# Designing a Binder for YciE: A Helical Surface, One Mutation at a Time

The target is YciE, a ferritin-like metal-binding protein from Sphingomonadaceae. The binder, a minibinder of 79 residues, covers a mostly helical surface where small residues leave shallow ground between larger apolar, polar and charged side chains. The structures and effects below were computed, not measured: each effect rests on the interface score of a structure prediction model.

Target sequence: MSKAAYMEWYKAGSHAVRSACEQGVAAASKAEQHFTDSDGKTLAGDGRTMLEQHQKAFVGFLGDIGEQPNDFVDQIMKGIGEGVGLSLEAAEEPEIVDVALVTGEQTGLHYFIAAYGAHGAAAKALGMPAHAETLEQMIEECHALDRRYTEVAEASVNPAAAA

Starting binder sequence: MDLDELLRRIEEAKSSAEAFRLAREFAGIDNSSPAYGIAALAGLYDRAPEEKRPRVYGLLYRFGSKFVEELEERRRRRQ

A model of the two together, with the target as the first chain:
């Protein structure tokens, strides 16, 4: 792959992941509204705030490479949203809805970890180590939130669903 | 099955459902929801050796996008 082609991929990826963050903010806001579990509501709100900051970081990345946000819609986050929607349609009880919401939020976090990782690798190769450093921090924030979701699921959400 | 064999089988998958099923089976997940399929495939990125991560990410993007296309096609046919 030529460096010019890699830069074009980086630009497209920057637009895609900015869109993914924006969609993630909306999804986390809805999760915050629908969680029955109070700790789940708190984590969804924390995730919304985190992704607002991540979206702003991507606006900064775009500005650094001479781009502005556009109307591109990331298909992976859209697919996650559709998949979560199907799970929620199947959930008949509030406790099962909470399980589906944890699953949906953690699915999104794993996608962000992968997307930020791939983007960071490209940033290093294309001579933008400041972008890579920021993306590494964003990855750690996703890992931390994912661990908190696992703790809440094990402590309250999953036991409530099994009761 | 090891990771290399899993990735080869996912690369050969003909549908998003097949790719997702392979990823879920490798992760030990019994739920057939597409969200769990996407989660299983995305989770491979963090677990994979660094040199295999571009390959894993490519598969995640390919089959996640294919899933959305399949859903959009179903919706268009219902109109």
């Amino acid at each position: 792959m030529s460096k010019a082609a890699y830069m074009e991929w980086y630009k497209a990826g920057s637009h895609a992941v900015r869109s993914a963050c924006e969609q993630g903010v909306a999804a986390a806001s809805k999760a915050e509204q629908h969680f029955t579990d109070s700790d789940g509501k708190t984590l969804a709100g924390d995730g919304r705030t985190m992704l607002e900051q991540h979206q702003k970081a991507f606006v900064g990345f775009l500005g650094d490479i001479g781009e502005q946000p556009n109307d591109f819609v990331d298909q992976i986050m859209k697919g996650i949203g559709e998949g979560v929607g199907l799970s929620l349609e199947a959930a008949e009880e509030p406790e099962i809805v909470d399980v589906a919401l944890v699953t949906g939020e953690q699915t999104g976090l794993h996608y962000f970890i992968a997307a930020y990782g791939a983007h960071g690798a490209a940033a290093k190769a294309l001579g933008m180590p400041a972008h890579a450093e920021t993306l590494e921090q964003m990855i750690e924030e996703c890992h931390a939130l994912d661990r908190r979701y696992t703790e809440v699921a094990e402590a309250s959400v999953n036991p409530a669903a099994a009761a | 099955m090891d990771l290399d064999e899993l990735l080869r089988r996912i690369e050969e998958a003909k549908s998003s459902a097949e790719a997702f099923r392979l990823a879920r089976e490798f992760a030990g997940i019994d739920n057939s929801s597409p969200a769990y399929g996407i989660a299983a495939l995305a989770g491979l990125y963090d677990r994979a050796p660094e040199e295999k991560r571009p390959r894993v990410y490519g598969l995640l993007y390919r089959f996640g996008s294919k899933f959305v296309e399949e859903l959009e096609e179903r919706r268009r046919r219902r109109q």

Two stretches of the target matter most. In one, Gln75, Ile76, Lys78, Gly79, Ile80, Glu82 and Gly83 mix apolar and charged character. In the other, Thr103, Thr107, His110, Ala114, Ala115 and Ala118 form a smoother strip. The binder met them with its helix 3, roughly residues 35 to 46, and its helix 4, roughly residues 57 to 75. Each candidate below was compared with the parent sequence, meaning the best design up to that point.

## Ala39Ser, Tyr61Lys and Glu72Asp

The first candidate changed three binder residues. In the parent sequence, Ala39 on helix 3 lay against target Thr107. On helix 4, Tyr61 covered target Ile76, and Glu72 formed a salt bridge with target Lys78.

Predicted affinity decreased, so the parent sequence stayed as it was. The model did not place the new side chains reliably, leaving their contacts unknown. One plausible factor is that Tyr61Lys put a charge where an aromatic ring had covered an isoleucine, but the three mutations were not separated.

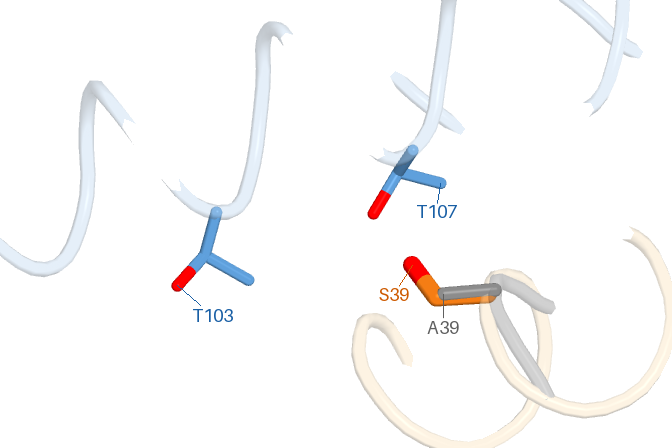
Ala39Ser, with the old side chain in gray, the new one in orange and target residues Thr103 and Thr107 in blue, laid onto the earlier design's pose. Only one of the repeated predictions is pictured each time, with dashes for its possible hydrogen bonds; the text counts only contacts that most of the models share.

## Asp46Glu

Here a single acidic residue near the end of helix 3 was lengthened. Binder Asp46 touched target Ile113 and hydrogen-bonded to target His143.

Predicted affinity increased, and Glu46 was carried into the parent sequence. The new residue kept both contacts, so the contacts alone do not explain the gain. Glutamate has the same charge and a longer side chain, which may have suited this spot better.

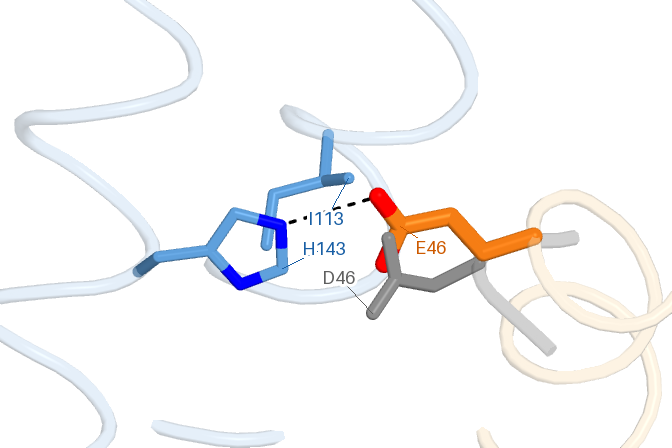
Asp46Glu with target residues Ile113 and His143.

## Tyr57Leu, Ser65Thr and Leu71Met

All three mutations fell on helix 4. Tyr57 lay across target Trp9, Ala114, Ala115 and Ala118; Ser65 touched target Gln75; Leu71 rested against target Glu82.

Predicted affinity decreased sharply, and none of the three was kept. No dependable placement came out for the new side chains. Losing the broad aromatic ring at position 57 may have contributed, though the candidate cannot show how the loss was shared.

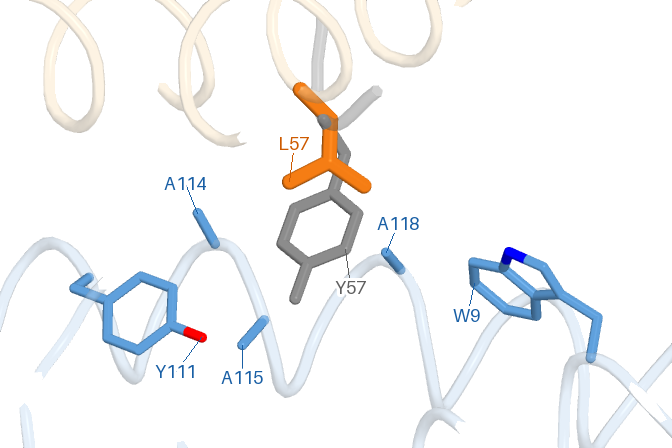
Tyr57Leu with target residues Trp9, Tyr111, Ala114, Ala115 and Ala118.

## Val68Gln

This candidate tested one position on helix 4. Val68 was in contact with target Gln75 and Lys78.

The result was a decrease in predicted affinity, and valine was retained. Gln68 still touched Lys78 but no longer Gln75, while the neighboring binder residue Phe67 gained contact with target Gly83. The likely cost was swapping a compact apolar side chain for a polar one, which the extra Phe67 contact did not offset.

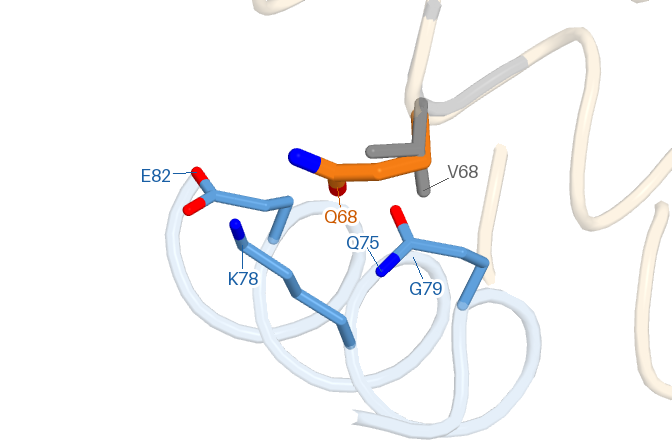
Val68Gln with target residues Gln75, Lys78, Gly79 and Glu82.

## Ala39Gly, Val68Leu and Arg75Ile

Two positions already met returned here, joined by a third. Ala39 touched target Thr107, Val68 touched target Gln75 and Lys78, and Arg75 formed a salt bridge with target Glu82.

Predicted affinity fell by a large margin, leaving the parent sequence unchanged. The new contacts could not be read with confidence. Isoleucine carries no charge and cannot form a salt bridge with Glu82, which may account for part of the drop; the shares of the other two mutations are unknown.

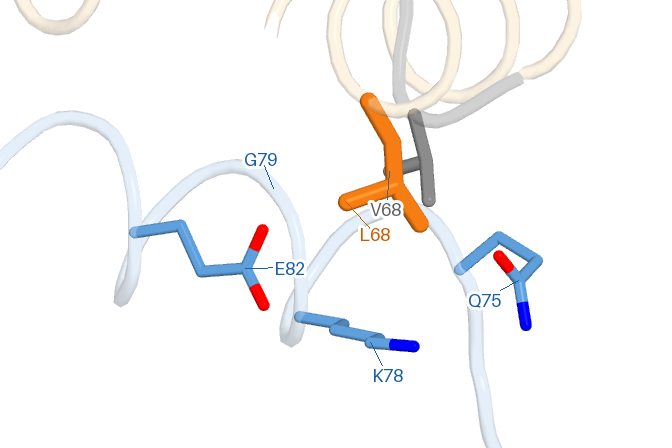
Val68Leu with target residues Gln75, Lys78, Gly79 and Glu82.

## Glu46Asp and Tyr57Phe

One mutation restored the original aspartate at position 46, and the other removed only the hydroxyl group of Tyr57. Glu46 touched target Ile113 and hydrogen-bonded to target His143; Tyr57 covered target Trp9 and the alanines at 114, 115 and 118.

Predicted affinity dropped steeply, and both mutations were set aside. Aspartate had already looked poorer than glutamate by a smaller step, so Tyr57Phe probably added to the loss. The contacts do not say why: no hydrogen bond from Tyr57 had been seen, and the new pose was uncertain.

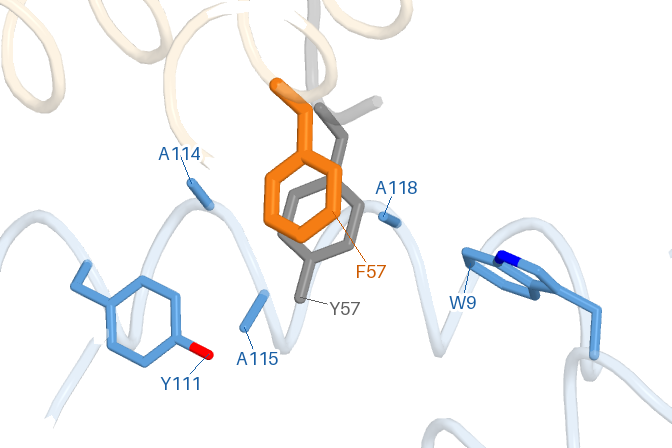
Tyr57Phe with target residues Trp9, Tyr111, Ala114, Ala115 and Ala118.

## Tyr45Arg

Tyr45, on helix 3, lay against target Ala114, Gly117 and Ala118. Its side chain also hydrogen-bonded to the target backbone at Gly117 and Ala118.

With arginine there, predicted affinity decreased greatly, and tyrosine stayed. Because this was the only mutation, the loss belongs to it. The model gave no trustworthy view of Arg45, but a charged side chain is probably a poor substitute for an aromatic ring over such small, uncharged residues.

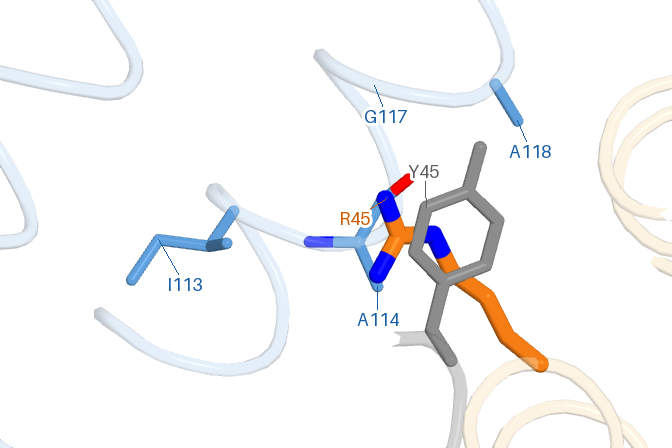
Tyr45Arg with target residues Ile113, Ala114, Gly117 and Ala118.

## Leu60Met, Val68Phe and Leu71Thr

Three apolar residues of helix 4 changed together. Leu60 touched target Tyr111, Val68 touched target Gln75 and Lys78, and Leu71 touched target Glu82.

A large decrease in predicted affinity followed, and the parent sequence was kept. None of the new side chains was placed with certainty. The mutations altered size at position 68 and polarity at position 71, but which of them did the damage remains open.

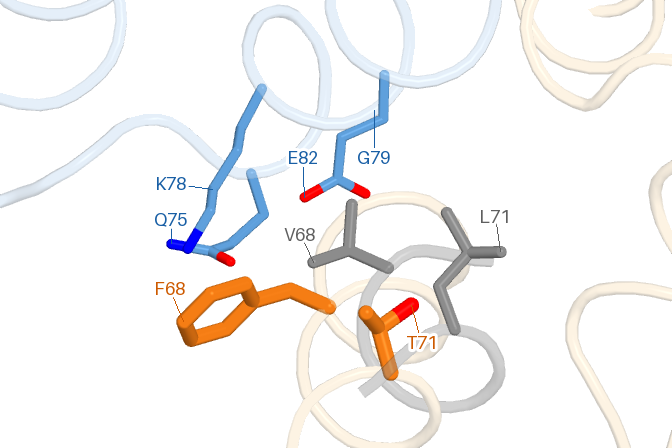
Val68Phe and Leu71Thr with target residues Gln75, Lys78, Gly79 and Glu82.

## Ala35Leu and Leu71Ile

Ala35, at the start of helix 3, made only slight contact with target Thr107. Leu71, on helix 4, rested against target Glu82.

Predicted affinity increased by a large margin, and both mutations entered the parent sequence. Leu35 now reached target Ile80, Gly83, Val84, Thr103 and Thr107, whereas Ile71 touched Glu82 just as leucine had. The contacts suggest that the larger apolar side chain at position 35 supplied most of the gain, although the two were not tested apart.

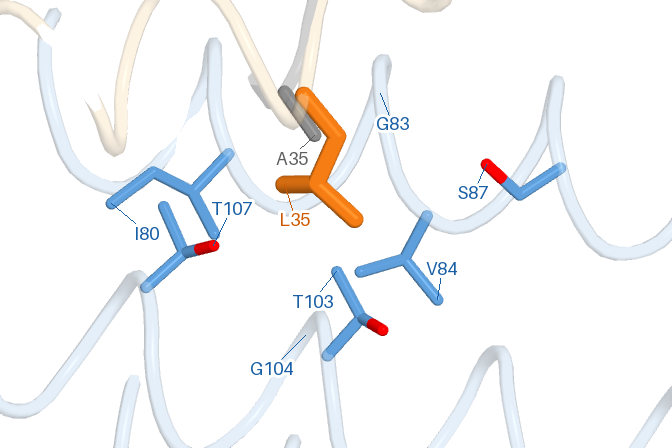
Ala35Leu with target residues Ile80, Gly83, Val84, Ser87, Thr103, Gly104 and Thr107.

## Phe67Glu and Glu72Tyr

This pair put an acid in place of an aromatic residue and an aromatic residue in place of an acid. Phe67 lay against target Gly79, and Glu72 held a salt bridge with target Lys78.

Predicted affinity decreased strongly, so neither mutation was adopted. The resulting contacts were unclear. Tyr72 lacks the negative charge that had paired with Lys78, and Glu67 lacks an apolar ring; either loss, or both, could be responsible.

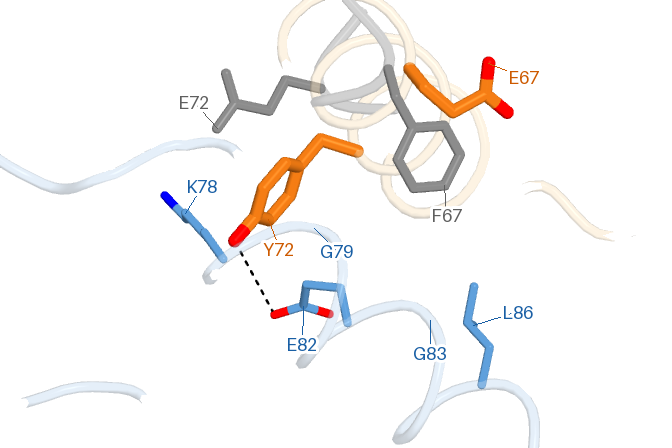
Glu72Tyr and Phe67Glu with target residues Lys78, Gly79, Glu82, Gly83 and Leu86.

## Ile71Leu and Arg75Lys

Both mutations were conservative, and both concerned target Glu82. Ile71 rested against it, while Arg75 formed a salt bridge with it.

Predicted affinity was essentially unchanged, and the parent sequence kept Ile71 and Arg75. Leu71 made the same contact, and Lys75 preserved the salt bridge. Similar size at one position and the same charge at the other probably explain the even result.

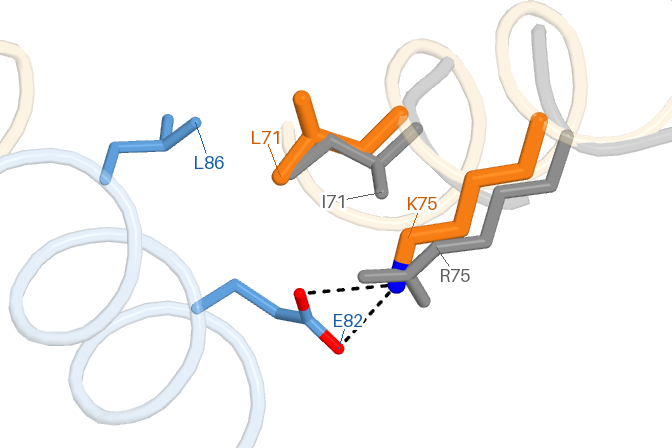
Ile71Leu and Arg75Lys with target residues Glu82 and Leu86.

## Tyr57Trp

Position 57 was now tested alone, with a larger aromatic residue. Tyr57 covered target Trp9, Ala114, Ala115 and Ala118.

Predicted affinity decreased by a wide margin, and tyrosine remained. Trp57 kept the three alanines and gained target Tyr111, but lost Trp9. Nearby, binder Tyr45 lost its hydrogen bond to the Gly117 backbone and its contact with Ala118, and binder Leu60 lost Tyr111. The bulkier ring may have disturbed its neighbors in this setting.

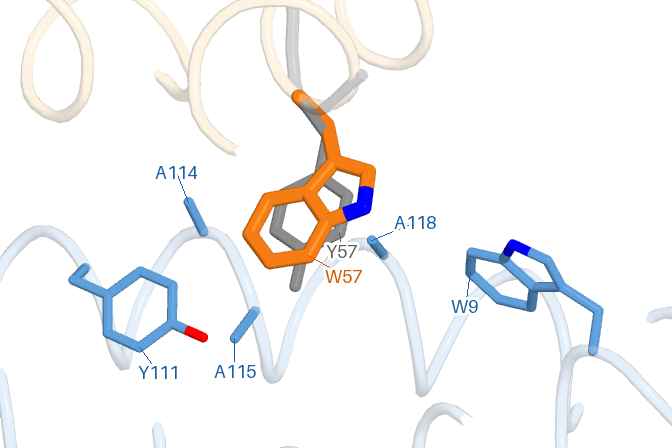
Tyr57Trp with target residues Trp9, Tyr111, Ala114, Ala115 and Ala118.

## Glu46Lys

This mutation reversed the charge at position 46. Glu46 touched target Ile113 and hydrogen-bonded to target His143.

Predicted affinity fell heavily, and glutamate was kept. Lys46 formed a salt bridge with target Asp146 in place of the earlier contacts. Phe67 gained contact with target Glu82, while Tyr45 lost its hydrogen bond to the Gly117 backbone. The new charge pairing evidently did not compensate, though the contacts do not fully explain so large a drop.

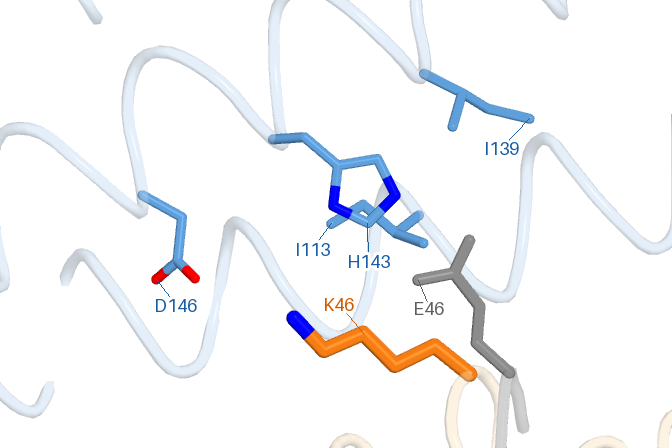
Glu46Lys with target residues Ile113, Ile139, His143 and Asp146.

## Ala42Ile, Tyr57Trp and Gly64Ser

Tryptophan returned at position 57, this time with two companions. Ala42 touched target His110, Tyr57 covered target Trp9 and the three alanines, and Gly64 only grazed target Gln75 and Ile76.

Predicted affinity increased, and all three mutations joined the parent sequence. Ile42 touched His110 and Tyr111; Trp57 met Ile76, Tyr111, Ala114 and Ala115; Ser64 touched Ile76. Glu46 gained a hydrogen bond to His110, and Leu60 gained contact with Ile76. Tyr45 again lost its bond to the Gly117 backbone, and Ile38 and Ala39 lost Thr107. Added apolar bulk at position 42 may have helped tryptophan fit, but the individual contributions are unresolved.

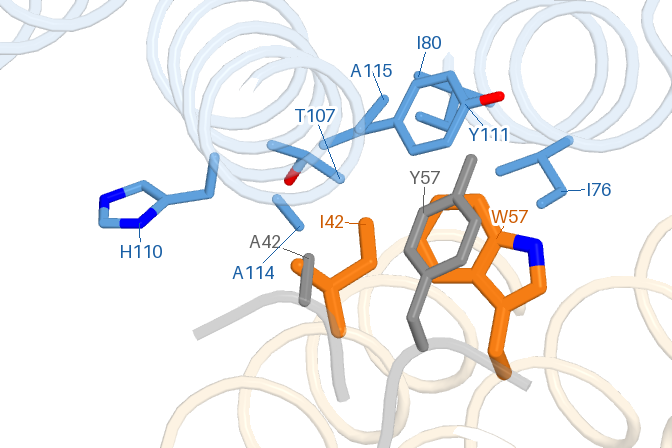
Tyr57Trp and Ala42Ile with target residues Ile76, Ile80, Thr107, His110, Tyr111, Ala114 and Ala115.

## Glu46Gln

The last candidate replaced the acid at position 46 with its uncharged counterpart. Glu46 hydrogen-bonded to target His110.

Predicted affinity held steady, so glutamate stayed in the parent sequence. The side chain of Gln46 hydrogen-bonded to the His110 backbone instead. Both residues are polar and similar in size, which probably let either one serve here.

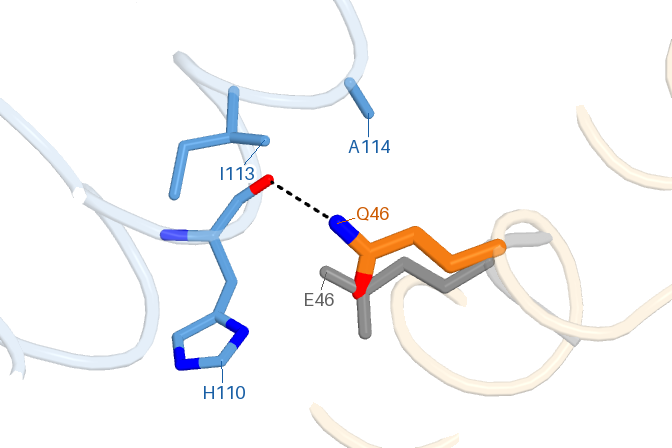
Glu46Gln with target residues His110, Ile113 and Ala114.

## The Best Design and What This Target Wants

The best design overall was the one that brought in Ile42, Trp57 and Ser64, on top of Leu35, Glu46 and Ile71 from earlier rounds. Its predicted affinity was far above that of the starting binder.

Final binder sequence: MDLDELLRRIEEAKSSAEAFRLAREFAGIDNSSPLYGIAALIGLYERAPEEKRPRVWGLLYRFSSKFVEEIEERRRRRQ

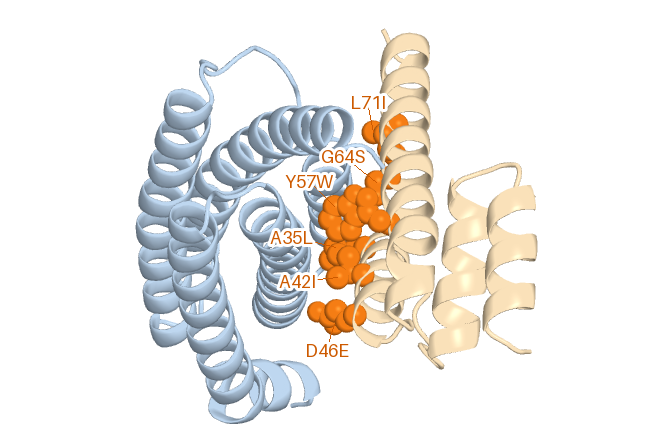
The whole final complex, with the target in pale blue, the binder in pale orange and the side chains that differ from the start as orange spheres.

On helix 3, the predictions favor a sizable apolar residue at position 35, where leucine spans target Ile80, Gly83, Val84 and the nearby threonines. They favor tyrosine over arginine at position 45, beside Ala114. Position 46 suits glutamate or glutamine; aspartate looked somewhat poorer, and lysine much poorer. Isoleucine at position 42 belongs to a favorable combination, but its own worth is untested.

On helix 4, position 57 calls for a large aromatic residue matched to its surroundings: tryptophan did badly alone, yet appeared in the best design alongside Ile42 and Ser64. Valine is the safest choice at position 68, since glutamine lowered predicted affinity by itself and leucine and phenylalanine appeared only in losing groups. Leucine and isoleucine seem interchangeable at position 71.

Charge should complement the target. An acid at position 72 faces Lys78, and a base at position 75 faces Glu82, with arginine and lysine looking equivalent. The predictions advise against giving up these pairings or the aromatic residue at position 67, though the mutations that did so were always tested in groups, so that advice is tentative.